# Swapping residues in a nanobody against a DUF7480 protein

The target is a DUF7480 domain-containing protein from Enterobacterales.

Target sequence: MKRIFPLAFPFLLAGCPSIGDRIPVDYPATANLREGKVCITVQPQGDEKLAGISIYRLDEAQSRTFKFFDPLQDVAPNQCVPDEGYVFTPGQQYHFSAKLVSLNKQQAGEFPSAREFVAEFALQQAATELRLVSLPPSH

Starting nanobody, numbered sequentially along the chain: QVQLVESGGGLVQAEGSLRLSCLVSGDALRFFEAGWYRQAPGKQREFVARIGLEGSIDYADSVRGRFTISKDNSKKTLYLQMGSLQPEDTAVYYCRLLGFGAYWGQGTQVTVSS

Predicted structure:
Amino acid sequence: MKRIFPLAFPFLLAGCPSIGDRIPVDYPATANLREGKVCITVQPQGDEKLAGISIYRLDEAQSRTFKFFDPLQDVAPNQCVPDEGYVFTPGQQYHFSAKLVSLNKQQAGEFPSAREFVAEFALQQAATELRLVSLPPSH
Amino acid sequence: QVQLVESGGGLVQAEGSLRLSCLVSGDALRFFEAGWYRQAPGKQREFVARIGLEGSIDYADSVRGRFTISKDNSKKTLYLQMGSLQPEDTAVYYCRLLGFGAYWGQGTQVTVSS
Repeated sequence: MKRIFPLAFPFLLAGCPSIGDRIPVDYPATANLREGKVCITVQPQGDEKLAGISIYRLDEAQSRTFKFFDPLQDVAPNQCVPDEGYVFTPGQQYHFSAKLVSLNKQQAGEFPSAREFVAEFALQQAATELRLVSLPPSH
Repeated sequence: QVQLVESGGGLVQAEGSLRLSCLVSGDALRFFEAGWYRQAPGKQREFVARIGLEGSIDYADSVRGRFTISKDNSKKTLYLQMGSLQPEDTAVYYCRLLGFGAYWGQGTQVTVSS
């Protein structure tokens, strides 16, 4: 018995010209209150530094606050990510993201060389205290 | 804040060439993926080209082989070299930083006449 499928495999390999359509995954950031202020923490790896933040109310996604850090900022696991004076209003829900970059991975061409950490949370005013409630992952 | 400023658009004959530029404030181009999109009159905005942090490049099928995306981090500039232009390439072209707060430039008009 002789099998003749010589041409089907070459055409399948030729049909995908790019793997540059990588879909980055978001990593979980942790949102807490620290001395009555919103504190977002992330989990840096290796030489990762903070390159930027994005903050928006979930009901105003078109009106984002975006900050780029130049020079890159040091970041530690127990350190609050800088919010650059962003005003969080009780009664609102927020999306906070932080982008960490590795210059070593970037220079080596390793994927991923940047990771995005995301926290979504609600800020609530109870009688005498502020509360932060983490929201379920949105993706 | 990150600012994006497109330039290099204009009127060009069919089969002609143009180079679009996008000046990016600060070092944002070094740390974010970047790309070009276009919007023809009465149509939805569509993907044209993307360049990743690790140097991966991706094109829409309609422009592959005719357009070349590149960047120069030292000049803080994203480029789109457009060759073999056709009337259907007529659109407003936008540059964009990807992956961190979708931010768009104001666009530059490209018009291709027959």

All structures and binding effects here come from computation rather than experiment.

Candidate 1. Swapping the binder's Phe31 to Tyr in CDR1 and Gly99 to Ala in CDR3 is predicted to boost binding. The starting nanobody has no reliable placement on the target, but this one does, with Tyr31 against target Ala51 and Leu72. Ala99 makes no lasting contact, though it could stiffen its loop, so either swap may be responsible. This becomes the reference, the design that new swaps are made in and compared with.

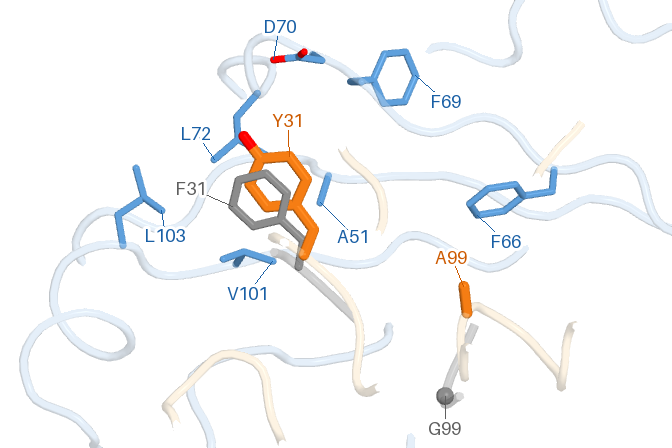
Phe31 to Tyr and Gly99 to Ala, with old side chains in gray, new ones in orange, and target residues including Ala51 and Leu72 in blue. Each close-up shows one of several predicted models, with close polar atoms joined by dashes; only those that persist from model to model count as bonds in the text.

Candidate 2. With Gly52 to Phe in CDR2 and Phe100 to Tyr in CDR3, predicted binding is weaker. In the reference, binder Phe100 nestles among target residues including Ile53, Ser54, Phe66 and Lys99. An added hydroxyl may fit poorly there, but the candidate cannot be placed with confidence, leaving the cause open.

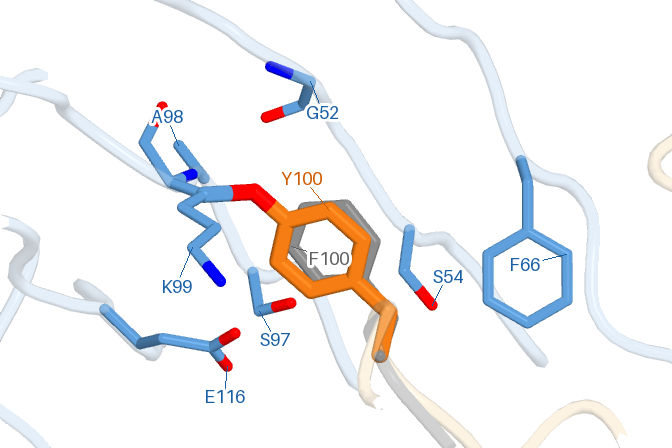
Phe100 to Tyr, with target Ser54, Phe66, Lys99 and Glu116.

Candidate 3. A nanobody carrying Gly26 to Tyr in CDR1 and Gly52 to Tyr is expected to be a stronger binder. Neither glycine had a stable contact, Tyr26 still has none, and Tyr52 only grazes target Arg22. The benefit may be indirect: binder Glu54 gains a salt bridge to Arg22, and binder Arg50 no longer holds a like charge near it. Both swaps join the reference.

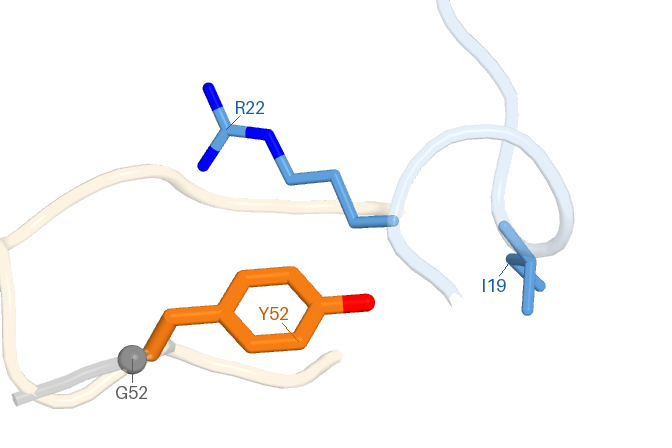
Gly52 to Tyr, with target Ile19 and Arg22.

Candidate 4. Tyr31 to Phe and, in CDR2, Arg50 to Asn are predicted to diminish binding. Phe31 keeps the tyrosine's partners and adds target Phe68, while Asn50 gives up a faint touch on target Ile19. The nanobody shifts, and its Val2 and Ala99 leave Phe68 as its Asp27 arrives there. The rearrangement cannot be pinned on either swap, and neither is kept.

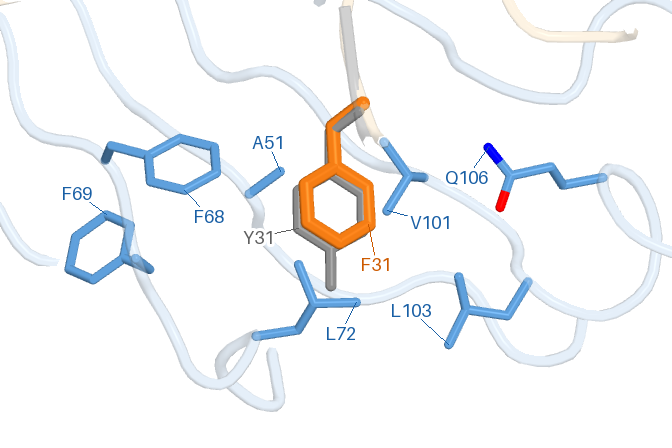
Tyr31 to Phe, with target Ala51, Phe68, Leu72 and Val101.

Candidate 5. Predicted binding is weaker after Arg30 to Gly and Glu33 to Asp, both in CDR1. Arg30 made a backbone hydrogen bond to target Gln106, which Gly30 merely brushes, while position 33 has no steady partner before or after. Glycine's flexibility may loosen the loop, and a new salt bridge from binder Asp58 to target Arg22 apparently does not compensate. The reference stands.

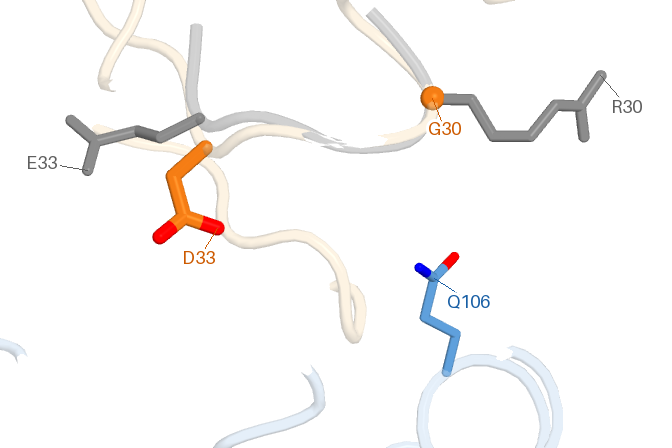
Arg30 to Gly and Glu33 to Asp, with target Gln106.

Candidate 6. Combining Arg30 to Tyr with Asp58 to Val in CDR2 is expected to give a weaker binder. In the reference, Arg30 bonds to target Gln106 and Asp58 lightly touches target Ile19. Valine might seem a good neighbor for isoleucine, but no dependable complex emerges, so there are no new contacts to explain the result.

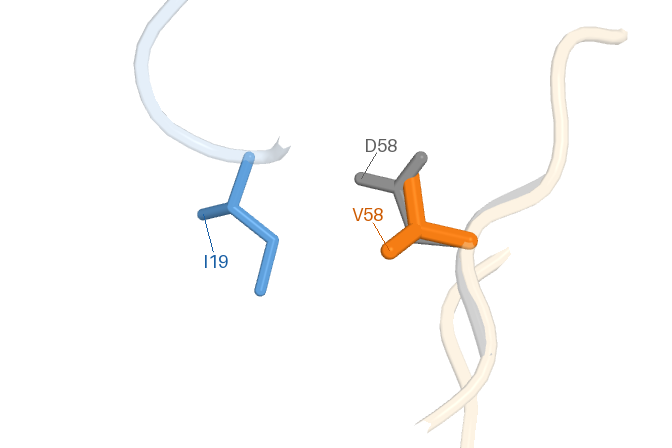
Asp58 to Val, laid onto the earlier design's pose, with target Ile19.

Candidate 7. Arg30 to Tyr together with Phe100 to Val is predicted to diminish binding sharply. The swaps alter both a CDR1 link to target Gln106 and the CDR3 ring lying against target Ile53, Phe66 and Phe68. The candidate's position on the target is uncertain, perhaps because two attachment points are disturbed at once.

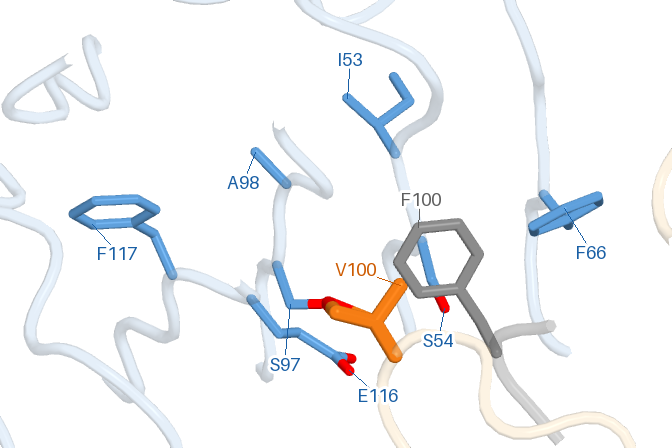
Phe100 to Val, with target Ile53, Ser54, Phe66 and Glu116.

Candidate 8. Pairing Phe32 to His in CDR1 with Phe100 to Val leaves predicted binding about the same. Val100 still reaches target Ile53 and Ser54 but loses Phe66, Phe68 and the backbone bond to Arg64, among other contacts. His32 keeps the old ring's packing on target Phe68 and Lys99 and adds a hydrogen bond to that lysine, which also gains a salt bridge from binder Glu33. These polar gains may offset the lost packing. The reference is unchanged.

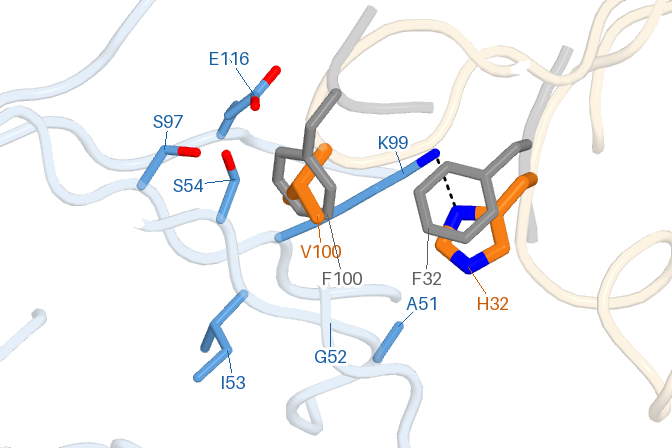
Phe100 to Val and Phe32 to His, with target Ala51, Ile53, Ser54 and Lys99.

Candidate 9. With Arg30 to His, Leu53 to Gln in CDR2 and Phe100 to Tyr, the nanobody is expected to be a much weaker binder. Its Arg30 and Leu53 both made backbone hydrogen bonds to target Gln106, and its Phe100 filled the site beside target Phe66. No trustworthy arrangement is found for the new residues, so the loss cannot be divided among them.

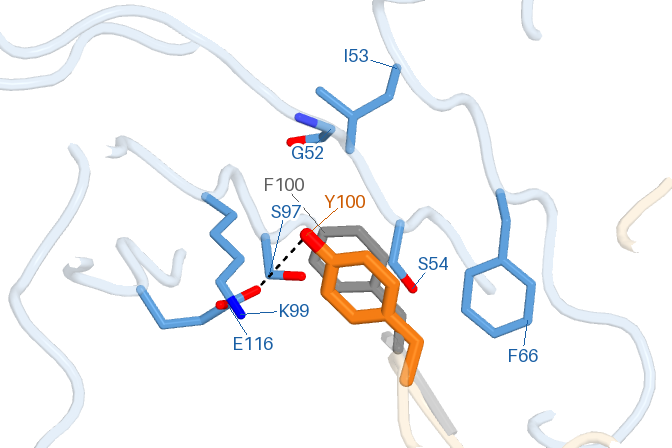
Phe100 to Tyr, with target Ile53, Phe66, Ser97 and Lys99.

Candidate 10. Arg50 to Lys and Ser56 to Thr, both in CDR2, are predicted to make little difference to binding. Position 50 trades a glancing contact with target Ile19 for one with Gly20. Thr56 loses serine's hydrogen bond to target Arg22 but leans on Ile19, as binder Tyr52 now does too. These conservative exchanges seem to cancel out and are not carried forward.

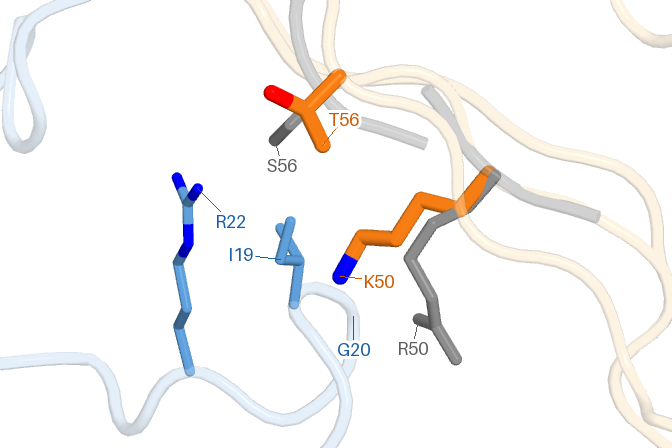
Arg50 to Lys and Ser56 to Thr, with target Ile19, Gly20 and Arg22.

Candidate 11. Predicted binding holds roughly steady with Ala28 to Pro and Tyr31 to Phe in CDR1. Pro28 reaches target Phe68, which alanine did not, and Phe31 retains target Ala51, Leu72 and Val101 while adding Leu103. This suggests that the hydroxyl at position 31 is dispensable, at least alongside Pro28. The reference stays as it is.

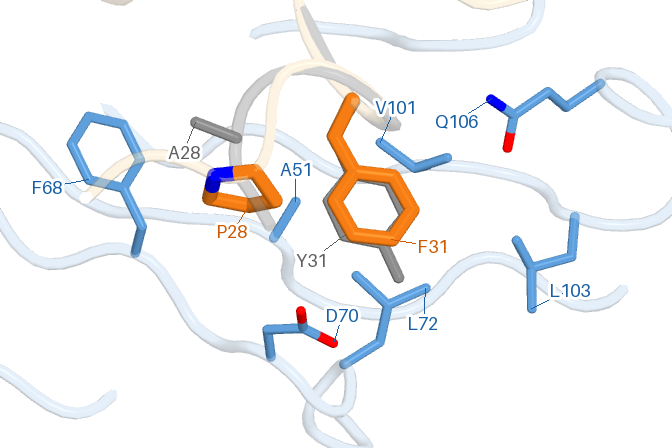
Tyr31 to Phe and Ala28 to Pro, with target Phe68, Leu72, Val101 and Leu103.

Candidate 12. Leu53 to Ile, Ser56 to Ile and, in CDR3, Ala102 to Gly are predicted to boost binding greatly. Binder Ile53 preserves leucine's hold on target Gln106 and adds Val101. Ile56 replaces a hydrogen bond to target Arg22 with packing against Arg22 and Phe111, while position 102 still has no stable contact. Binder Tyr31 also gains a backbone bond to target Lys99. A better nonpolar fit plausibly helps outweigh the lost salt bridge from binder Glu54 to Arg22. All three swaps enter the reference.

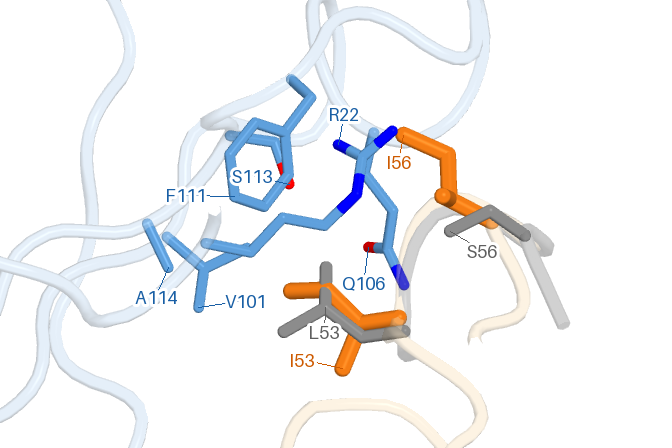
Leu53 to Ile and Ser56 to Ile, with target Arg22, Val101, Gln106 and Phe111.

Candidate 13. After Ala28 to Ile and, in CDR3, Leu98 to Glu, predicted binding is stronger. Ala28 already meets target Phe68 in this reference, and isoleucine offers that ring more nonpolar surface. Glu98 rests against target Ile23, whereas leucine had no steady partner. Nearby, binder Phe100 gains a backbone hydrogen bond to target Glu116, and binder Tyr103 a hydrogen bond to target Ser54, suggesting a better seated CDR3. This is the new reference.

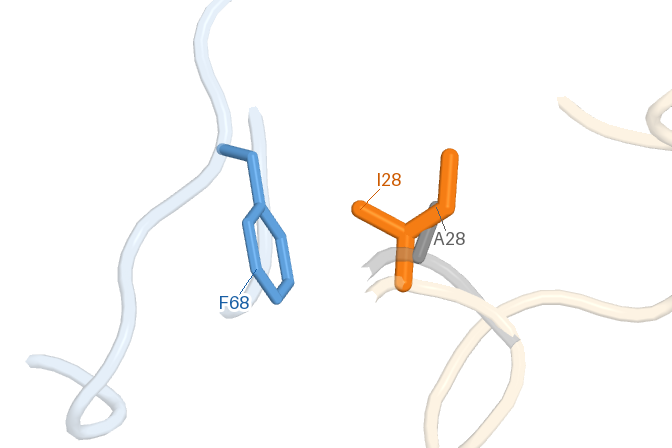
Ala28 to Ile, with target Phe68.

Candidate 14. Glu54 to Val in CDR2 and Tyr103 to Trp in CDR3 are expected to make a far weaker binder. Glu54 hydrogen bonded to target Ser113 and lay against Gly109 and Phe111. Valine's side chain cannot form such bonds, and it ends up by target Gln106 and Gln107 as the nanobody shifts. Trp103 keeps target Phe66 but loses Arg64 and the bond to Ser54. Either polar loss could matter, and both swaps are dropped.

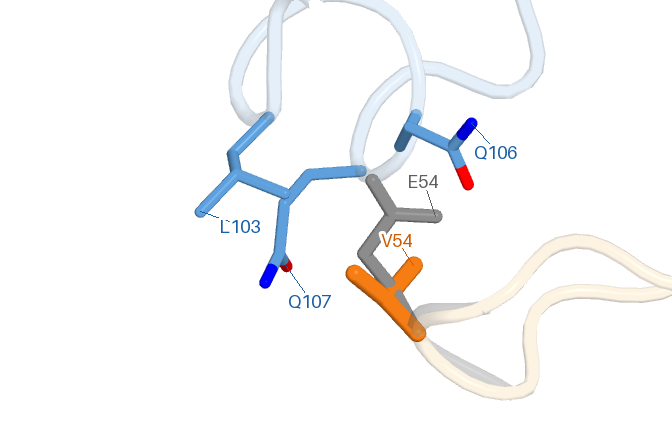
Glu54 to Val, with the old binder laid onto the new pose beside target Leu103, Gln106 and Gln107.

Candidate 15. With Ile53 to Val and Tyr103 to Phe, predicted binding is much weaker. The shorter Val53 still touches target Gln106 but loses its backbone bond there and no longer reaches Val101. Phe103 stays on target Phe66 but leaves Arg64 and, lacking a hydroxyl, loses the bond to Ser54. This echoes candidate 14 and points to that hydroxyl, although neither candidate isolates it.

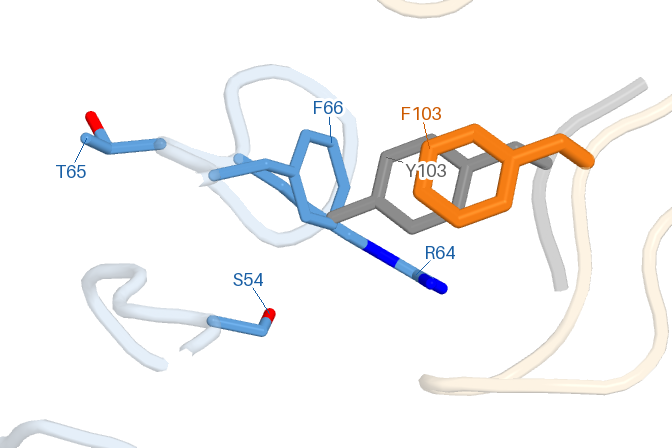
Tyr103 to Phe, with target Ser54, Arg64 and Phe66.

Candidate 16. Swapping Phe32 to Gln and Arg50 to Tyr is predicted to diminish binding severely. Phe32 sat among target Ala51, Phe66, Phe68 and Lys99, and Arg50 lay against target Ile23. Flexible, polar glutamine may be a poor substitute for a ring in that aromatic patch, but without a reliable placement, Tyr50 remains just as possible a cause.

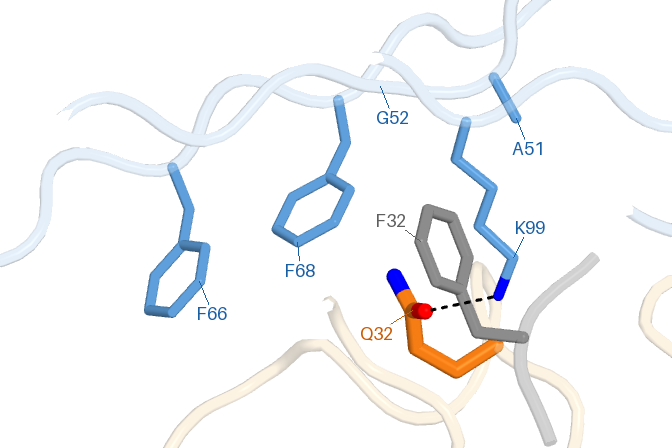
Phe32 to Gln, with target Ala51, Phe66, Phe68 and Lys99.

Candidate 17. The nanobody with Tyr52 to Leu and Glu98 to Leu is expected to be a far weaker binder. Leu52 keeps target Arg22 but loses the tyrosine's contact with Phe111, and Leu98 lets go of target Ile23. The binder shifts, and its Glu33 loses a salt bridge to target Lys99, so one or both of the replaced residues may help set its orientation. Neither swap is kept.

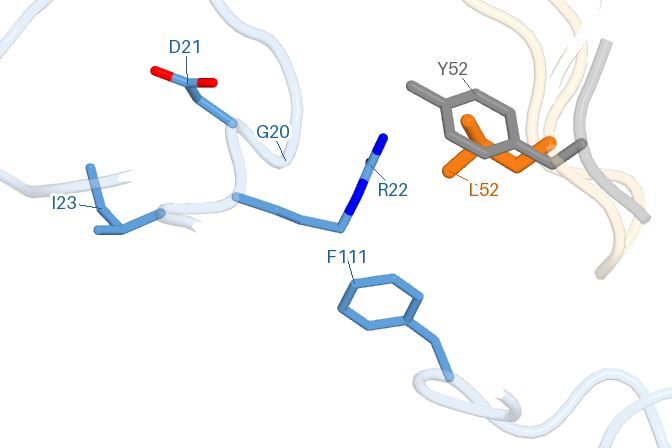
Tyr52 to Leu, with target Arg22, Ile23 and Phe111.

The best design overall is candidate 13, whose predicted binding is far stronger than the starting nanobody's and whose interface is modelled with confidence. It carries forward Tyr26, Ile28, Tyr31, Tyr52, Ile53, Ile56, Glu98, Ala99 and Gly102.

Final sequence: QVQLVESGGGLVQAEGSLRLSCLVSYDILRYFEAGWYRQAPGKQREFVARIYIEGIIDYADSVRGRFTISKDNSKKTLYLQMGSLQPEDTAVYYCRLEAFGGYWGQGTQVTVSS

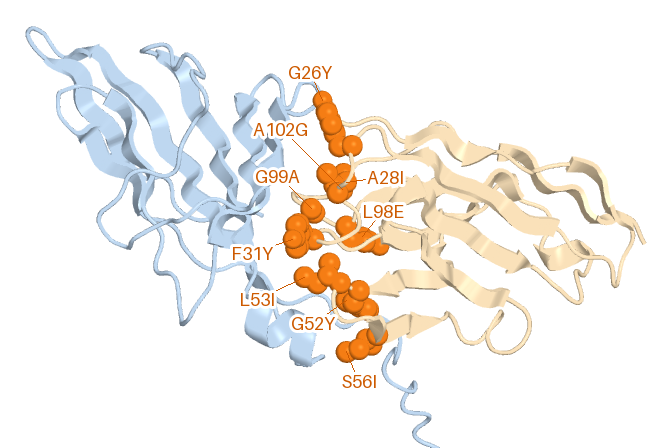
The whole final complex, with the target in pale blue, the binder in pale orange and side chains that differ from the start as orange spheres.

What does this target want from a binder? Every swap came with others, so preferences at single positions are inferences. In CDR1, the predictions favor nonpolar bulk: Ile28 on target Phe68, an aromatic ring at 31 against target Leu72, Val101 and Leu103, and another ring at 32 beside target Phe68 and Lys99. Binder Glu33 supplies a negative charge for that lysine.

In CDR2, they favor Tyr52 and Ile56 around target Phe111, Ile53 spanning target Val101 and Gln106, and Glu54 hydrogen bonding to target Ser113, with Asp58 pairing with target Arg22. In CDR3, they favor Glu98 against target Ile23, Phe100 in the site lined by target Ile53, Phe66 and Lys99, and Tyr103, which offers both a ring for target Phe66 and a hydroxyl for Ser54.

The predictions argue against removing the hydrogen-bonding groups at binder positions 54 and 103, trimming Ile53, or giving up the rings at 32 and 52. Every candidate that replaces Arg30 or puts tyrosine at 100 also has weaker predicted binding, and valine at 100 breaks even only alongside His32. Overall, they favor close nonpolar packing that leaves the hydrogen bonds to target Ser54, Gln106 and Ser113 in place.